Researcher: The target is the endoribonuclease YbeY from Candidatus Magasanikbacteria, and the binder is a 94-residue minibinder.

Target sequence: MTTEQQLRELQRASDYVLRREGFKKIHAEISFVGPGEIRRLNRQYRKKDAITDVLSFREFDAHIPFPNDAVIGEIVLCRSYIRSQASEFGVAYAQELLRMTIHGTLHLLDYDHETKRDAAIMLPLQEKYIEHFL

Starting design: MEELYRKAKQVAVSLRTDGYLFNAAPKLVGDVIELEYSDKDGRTVIVTLSREQAERLREAADLVLEEGYDEVEFLIEVDGREYIIIVEPLKVWH

In silico complex, binder last:
């Protein structure tokens, strides 16, 4: 599967989540970056000098009016890190890519998992969306 | 103006007018920066920035990106309307 085919699949998943959450005219921009670049972004924006699997950057607050066809934010994925993570979890690489994309999309809508209450909402919803594409 | 636009895309931009807050999308059209928002009735509104106003946007973005400000606001007037432009860091999650 080509990089372009992967991105189209992830974009379909992100668009599905946004539509199901009531947002029909916004999109997340999805891209792949290498370990060095995601480390730099993580350091710059989160003050963590480490490689990571995914970073989500929000441009627009989903809860106030936004332009038509707006890019609500960006989801940046590190495929090599995600491949290793998938192996560690015993799941398919494609499934873990999908999970990280849906995870990032929900974050752009202000879902969170830092508290037990927030996680009890976000994580089951995330898994429900993932199951739609299995 | 391309550099200014690129920097504006690294921050979150919103505006307040007529007592309402809206997300604003920076756009580069030719050599001009526009801020596009959808008003409370769903209509597309284009706020065309003068060169001076675009430079104030760049300066606000610099304060957020380089000096660590949590928020920078500045007032502009375009076509007889007042806007408070609000510039904040992008919110980022893992």
């Amino acid at each position: 599967m080509t990089t372009e085919q992967q991105l189209r699949e992830l974009q379909r998943a992100s668009d599905y989540v946004l539509r199901r959450e009531g947002f029909k005219k916004i999109h997340a921009e999805i891209s792949f970056v290498g370990p060095g670049e995601i480390r730099r972004l993580n350091r710059q924006y989160r003050k963590k000098d480490a490689i990571t699997d995914v970073l989500s950057f929000r441009e627009f607050d989903a809860h106030i009016p936004f332009p038509n066809d707006a890019v609500i934010g960006e989801i940046v994925l590190c495929r090599s890190y995600i491949r290793s993570q998938a192996s560690e979890f015993g799941v398919a690489y494609a499934q873990e890519l999908l999970r990280m994309t849906i995870h990032g999309t929900l974050h752009l809508l202000d879902y969170d998992h830092e508290t037990k209450r927030d996680a009890a909402i976000m994580l089951p919803l995330q898994e429900k969306y993932i199951e739609h594409f299995l | 103006m391309e550099e200014l636009y690129r920097k504006a895309k690294q921050v979150a931009v919103s505006l307040r007018t007529d007592g309402y807050l809206f997300n604003a999308a920076p756009k580069l059209v030719g050599d001009v920066i526009e801020l596009e928002y959808s008003d409370k009735d769903g209509r597309t509104v284009i706020v065309t920035l003068s060169r001076e106003q675009a430079e104030r946007l760049r300066e606000a973005a610099d304060l957020v990106l380089e000096e660590g400000y949590d928020e920078v606001e500045f007032l502009i007037e375009v076509d007889g309307r007042e806007y408070i432009i609000i510039v904040e860091p992008l919110k980022v999650w893992h």

How does the binder sit?

Modeller: Its tail, Leu90 to His94, runs along the target's strand at Ser56 to Arg58 and reaches the helix carrying His103 and His107. Binder residues Leu21 to Ala25 meet the target loop from Phe60 to Pro67, and the binder's Lys9 forms a salt bridge with the target's Glu59. Every structure and effect on binding here is a prediction, presumably a reasonable guess, but never a measurement.

Researcher: Take the starting design as the template, meaning the best design so far. The first trial changes Leu21 to Phe and Lys91 to Arg. Leu21 rests on the target's Ile64, while Lys91 pairs backbones with the target's Arg58 and forms a salt bridge with its Asp110.

Modeller: Predicted binding is greatly reduced, and no reliable pose emerges. Both new side chains are bulkier and may fit poorly, but either could be responsible.

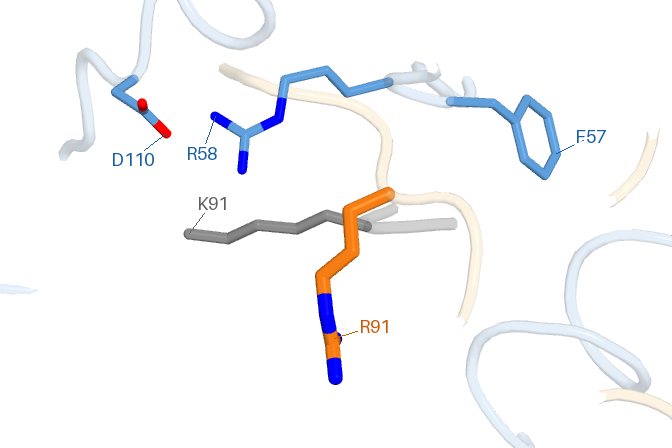
Lys91 to Arg, overlaid on the template's pose, with target Phe57, Arg58 and Asp110; in close-ups, old side chains are gray, new ones orange and target residues blue. The close-ups each come from a single predicted structure, whose polar contacts are dashed; some don't hold up in repeat predictions, and the text doesn't count them.

Researcher: What about Leu21 to Ala with Tyr37 to Gln? Leu21 leans on Ile64 of the target, and Tyr37 only grazes its Pro67.

Modeller: This scores far below the template, with no dependable placement. Alanine may give up useful hydrophobic contact, or losing the tyrosine may unsettle the binder's own sheet.

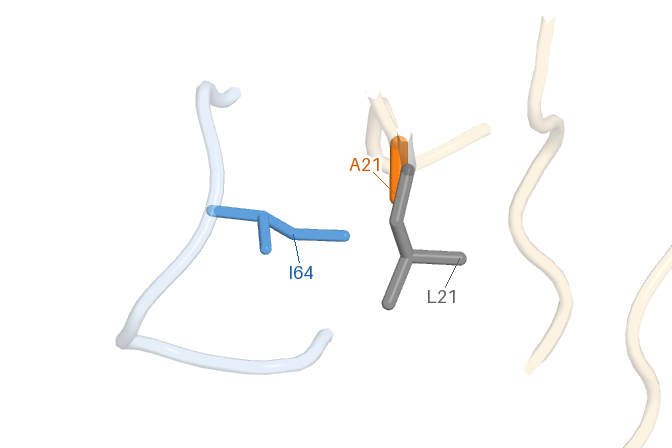
Leu21 to Ala, with target Ile64.

Researcher: And Gln10 to Arg with Ala25 to Leu? Gln10 brushes the target's Gln44 and Tyr45, and Ala25 sits against its Phe60.

Modeller: Predicted binding is essentially unchanged, so the template stays. Both new residues keep the same partners, while the binder's Glu36 loses its packing against the target's Pro67. Leucine seems to fit without adding much.

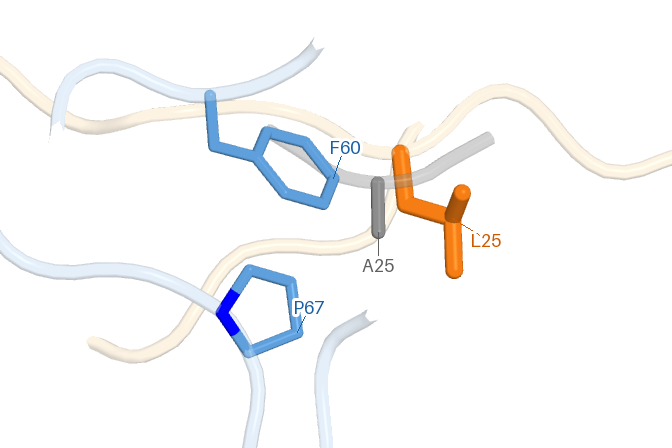
Ala25 to Leu, with target Phe60 and Pro67.

Researcher: Leu90 lies against the target's Phe57 and Glu59. What does Leu90 to Ile do?

Modeller: It scores about level with the template and is not kept. Isoleucine holds on to Phe57 and trades Glu59 for the target's Arg58, and binder Glu36 again loosens from Pro67. One branched hydrophobic residue apparently serves as well as the other.

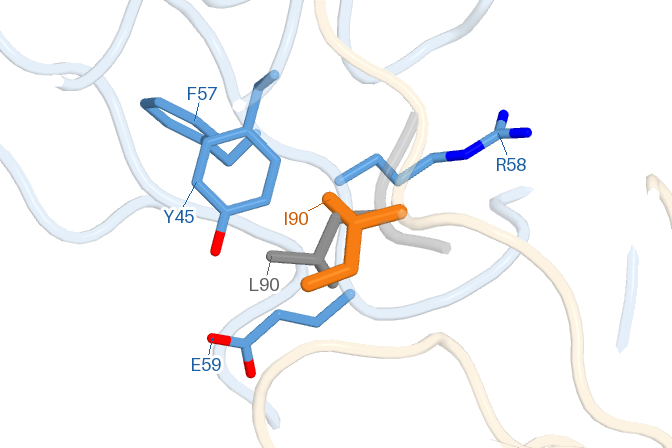
Leu90 to Ile, with target Tyr45, Phe57, Arg58 and Glu59.

Researcher: Trp93 bonds backbone to backbone with the target's Ser56 and nestles among Ser56, Arg58, His107 and Leu108. How does Trp93 to Tyr fare?

Modeller: Predicted binding is about the same, and tryptophan stays. Tyrosine keeps the Ser56 bond and the packing on Ser56 and His107, but lets go of Arg58 and Leu108. New hydrogen bonds, to the target's Asp110 and His107 backbone, may compensate, along with one from the binder's His94 backbone to target His113.

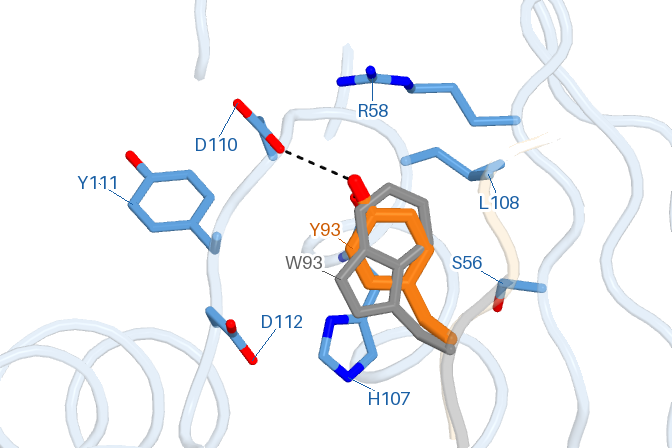
Trp93 to Tyr, with target residues including Ser56, His107 and Asp110.

Researcher: Suppose Asn23 to Tyr comes with Trp93 to Thr. Trp93 fills that same pocket. Asn23 touches the target's Phe60, Ile64 and Phe66 and hydrogen bonds to the backbone of its Asp61, Ile64 and Pro65.

Modeller: The pair scores far below the template and yields no convincing complex. Tyrosine probably cannot reproduce the amide's bonds, and threonine would leave much of the pocket empty, but their effects cannot be separated.

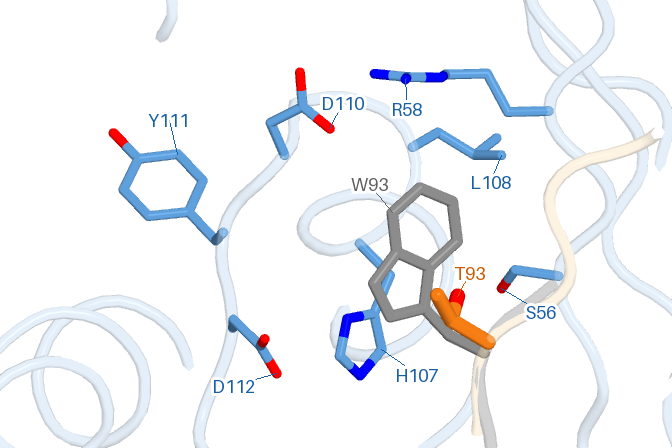
Trp93 to Thr, with target residues including Ser56, Arg58, His107 and Leu108.

Researcher: What about Asn23 to Ile alone, replacing the amide that bonds to that target loop?

Modeller: Predicted binding is sharply reduced, and the pose becomes uncertain. Isoleucine is similar in size, but its side chain cannot hydrogen bond. Despite its hydrophobic neighbours, this position seems to need a polar group to satisfy the loop's backbone.

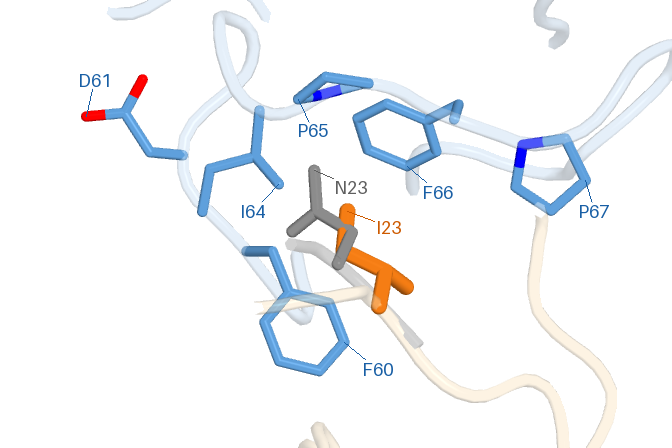
Asn23 to Ile, with target Phe60, Asp61 and Ile64 to Pro67.

Researcher: Val92 is tucked against the target's Tyr45, Arg46 and Phe57. What happens with Val92 to Thr?

Modeller: It scores far below the template, without a trustworthy pose. Threonine has nearly valine's shape, with a hydroxyl replacing a methyl, so the likely cost is burying a polar group beside aromatic rings.

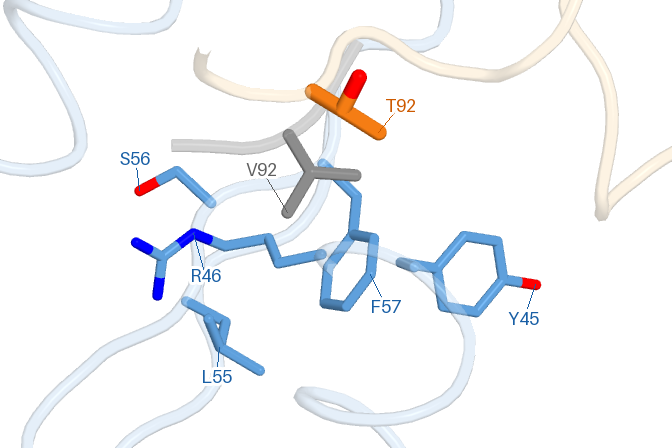
Val92 to Thr, overlaid on the template's pose, with target residues including Tyr45, Arg46 and Phe57.

Researcher: Ser38 only skims the target's Pro65, Phe66 and Pro67. How about Ser38 to Ala?

Modeller: Predicted binding is improved, and this becomes the template. Alanine still touches those residues lightly and now also brushes the target's Asn68. The binder's Gly42 gains a backbone hydrogen bond to Asn68, while Glu36 eases off Pro67. A small nonpolar side chain may let the target loop settle better against the sheet.

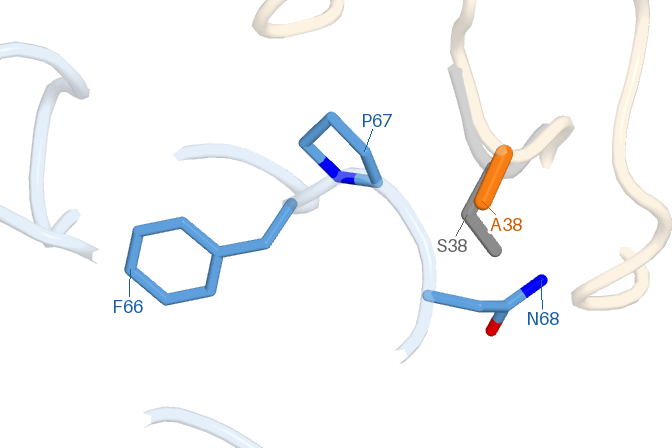
Ser38 to Ala, with target Phe66, Pro67 and Asn68.

Researcher: Consider Glu36 to Ala with Lys91 to Ile. Glu36 now just grazes the target's Pro67 and Asn68, while Lys91 contacts its Arg58 and Asp110.

Modeller: That scores below the template. Ile91 keeps the backbone bond and packing with Arg58 but cannot form the Asp110 salt bridge. Ala36 only brushes Pro67, and the binder's Gly42 and Thr44 both lose hydrogen bonds to Asn68. Either loss could matter.

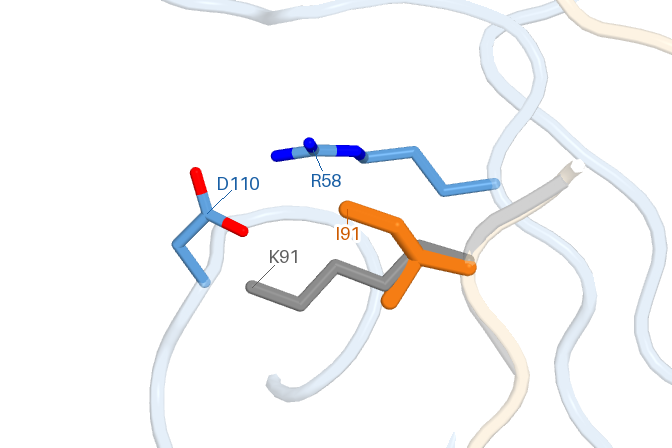
Lys91 to Ile, with target Arg58 and Asp110.

Researcher: And Leu21 to Val with Asn23 to Val? Both meet the target's Ile64, and Asn23 also bonds to the surrounding backbone.

Modeller: Predicted binding is heavily reduced, with no settled pose. As with isoleucine at 23, losing the amide could be enough to explain it, so this says little about valine at 21.

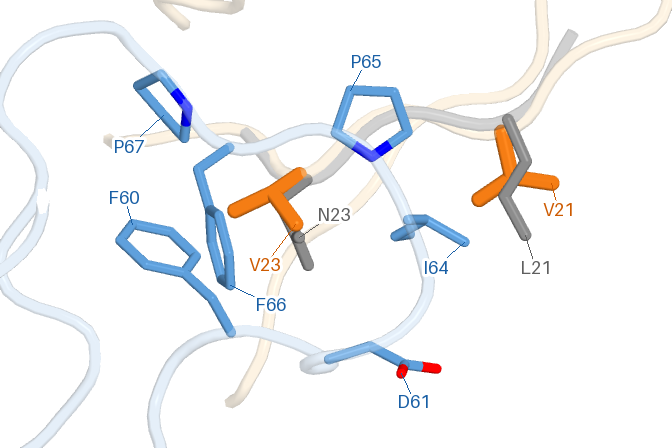
Asn23 to Val and Leu21 to Val, overlaid on the template's pose, with target Phe60, Asp61 and Ile64 to Pro67.

Researcher: What does Trp93 to Phe do in the pocket formed by the target's Ser56, Arg58, His107 and Leu108?

Modeller: It leaves predicted binding effectively unchanged and is not adopted. Phenylalanine keeps all those partners except Leu108. The binder's Ala38 now packs against target Pro67, and its His94 backbone bonds to target His113. Together with tyrosine, this suggests that a smaller aromatic ring suffices.

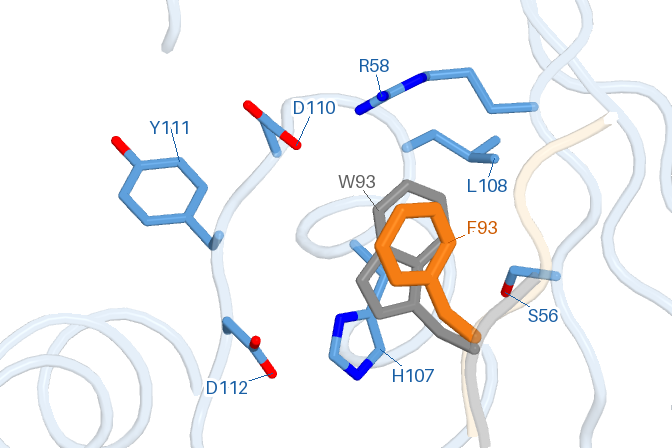
Trp93 to Phe, with target residues including Ser56, Arg58, His107 and Leu108.

Researcher: Take Ser14 to Gln with His94 to Gln. Ser14 grazes the target's Ile64. His94 lies against its Arg46 and Thr52, hydrogen bonds to Thr52 and Asp53, and bonds through its own backbone to His103 and His107.

Modeller: The pair scores above the template, and both substitutions carry forward. Gln14 lightly touches the target's Asp61 and Ile64. Gln94 keeps the bonds to Thr52, His103 and His107 but loses the packing and the Asp53 bond. The contacts do not explain the gain, and neither substitution can be credited alone.

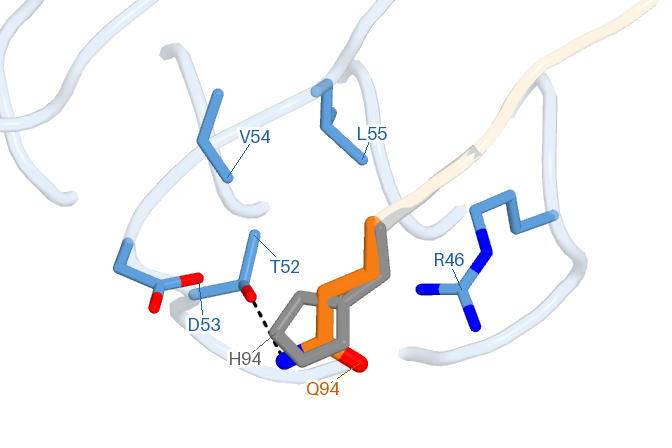
His94 to Gln, with target Arg46 and Thr52 to Leu55.

Researcher: How about Ala24 to Leu with Gly42 to Met? Ala24 brushes the target's Phe60, and Gly42 makes the backbone bond to its Asn68.

Modeller: Predicted binding is reduced. Leu24 still hardly reaches Phe60, and Met42 has no steady target contact, though the binder's Leu90 picks up packing against target Glu59. Glycine may allow a backbone shape that the Asn68 bond needs, but Leu24 could also contribute.

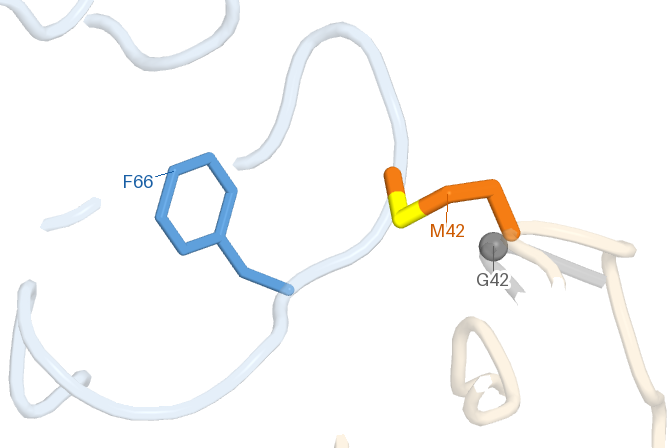
Gly42 to Met, with target Phe66.

Researcher: What of Ala12 to Leu with Lys91 to Glu? Ala12 skims the target's Glu59, and Lys91 sits between its like-charged Arg58 and oppositely charged Asp110.

Modeller: This scores below the template. Leu12 packs against target Glu59 and Phe60, and the binder's Gln14, Asn23 and Ala25 gain loop contacts. Glu91 forms a salt bridge with Arg58 but now faces a like charge in Asp110, and binder Trp93 slips off target Leu108. The charge reversal may outweigh the added packing, unless Leu12 is itself unhelpful.

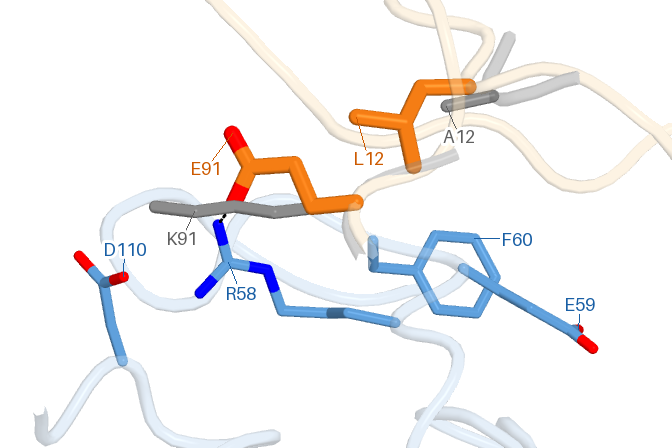
Lys91 to Glu and Ala12 to Leu, with target Arg58, Glu59, Phe60 and Asp110.

Researcher: Ala25 rests on the target's Phe60. What does Ala25 to Val give?

Modeller: Predicted binding is reduced. Valine meets the target's Pro67 instead, and binder Gly42 and Thr44 lose their bonds to target Asn68, despite new contacts from binder Gln10, Glu36 and Leu90. Leucine was tolerated in an earlier template, so size alone seems an unlikely cause. Branching next to the backbone may shift the loop.

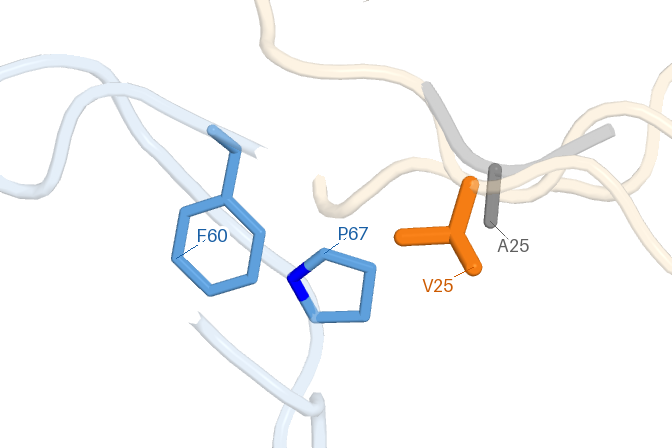
Ala25 to Val, with target Phe60 and Pro67.

Researcher: And Ala12 to Phe with Trp93 to Leu? Ala12 hardly touches the target's Glu59, while Trp93 spans its Ser56, Arg58, His107 and Leu108.

Modeller: The variant scores below the template. Phe12 covers target Glu59, Phe60 and Asp61, and binder Gln14, Val92 and Gln94 gain packing. Leu93 keeps the Ser56 backbone bond but packs only against His107. Losing the aromatic ring is a plausible cause, though bulk at 12 may also cost something.

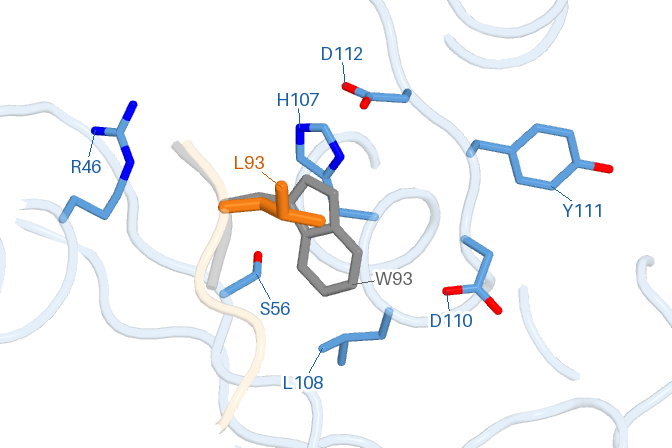
Trp93 to Leu, with target residues including Ser56, His107 and Leu108.

Researcher: Consider Ala61 to Val with Leu90 to Met. The binder's Ala61 has no steady target contact, and in this template Leu90 only brushes the target's Tyr45, Arg58 and Glu59.

Modeller: Predicted binding is improved, making this the new template. Met90 packs against target Phe57 and Arg58, while Val61 stays away from the interface. Flexible methionine may fit that surface more snugly. Yet isoleucine reached the same residues without benefit, and Val61 might help within the binder, so the credit is uncertain.

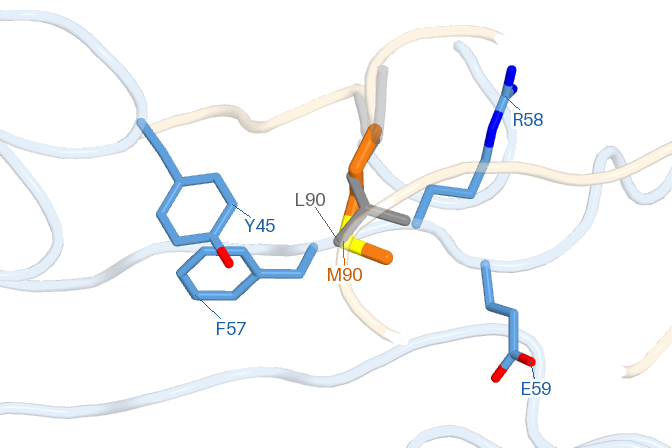
Leu90 to Met, with target Tyr45, Phe57, Arg58 and Glu59.

Researcher: What about Leu21 to Lys with Ala38 to Asn? Leu21 lies on the target's Ile64, and Ala38 lightly touches its Pro65 to Asn68.

Modeller: It scores below the template, which stays. Lys21 still packs against Ile64. Asn38 presses on Phe66 and Pro67 and hydrogen bonds to Asn68, while binder Gly42 loses its bond to that residue. The larger side chain may displace the loop, or the charge at 21 may suit Ile64 poorly.

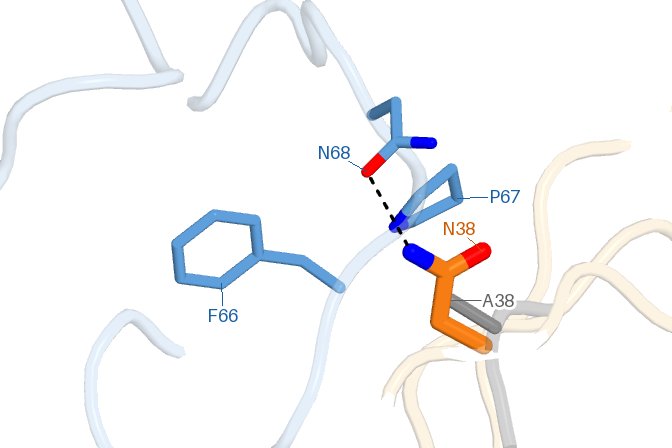
Ala38 to Asn, with target Phe66, Pro67 and Asn68.

Researcher: Which design is best overall?

Modeller: The one carrying Ser14 to Gln, Ser38 to Ala, Ala61 to Val, Leu90 to Met and His94 to Gln. It scores far above the starting design, with a confidently predicted interface.

Final design: MEELYRKAKQVAVQLRTDGYLFNAAPKLVGDVIELEYADKDGRTVIVTLSREQAERLREAVDLVLEEGYDEVEFLIEVDGREYIIIVEPMKVWQ

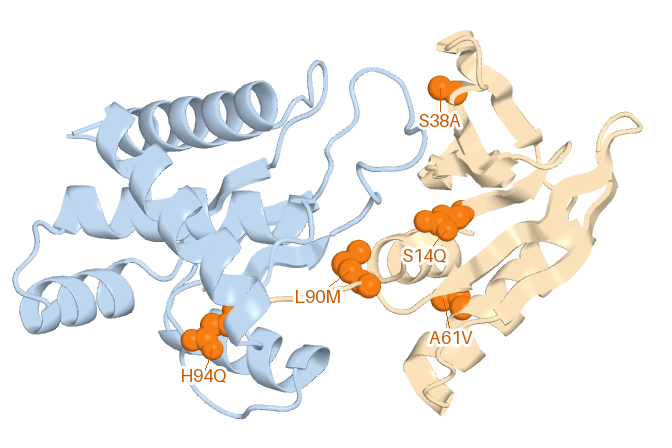
The whole final complex, with the target pale blue, the binder pale orange and side chains that differ from the start as orange spheres.

Researcher: So what does this target want from a binder?

Modeller: The predictions favor a grip on two regions. At the target's Phe60 to Asn68 loop, they favor Asn23 bonding to the backbone and a small, nonpolar Ala38. Ala25 suits the target's Phe60, and Gly42 and Thr44 supply bonds to its Asn68. Leu21 is the safest choice against Ile64, although it was never changed alone.

Along the target's Ser56 to Arg58 strand, they favor a tail that pairs backbones, with nonpolar Val92 against Tyr45 and Phe57 and an aromatic residue at 93 beside His107. More tentatively, they favor methionine at 90, lysine at 91 facing the target's Asp110, and glutamine at 94 bonding to its Thr52.

The clearest things to avoid are a hydrophobic replacement at 23, a hydroxyl at 92 and valine at 25. Extra contacts alone are no guide: variants with bulkier residues at 12 or 38 touch more of the target there, yet their predicted binding is reduced.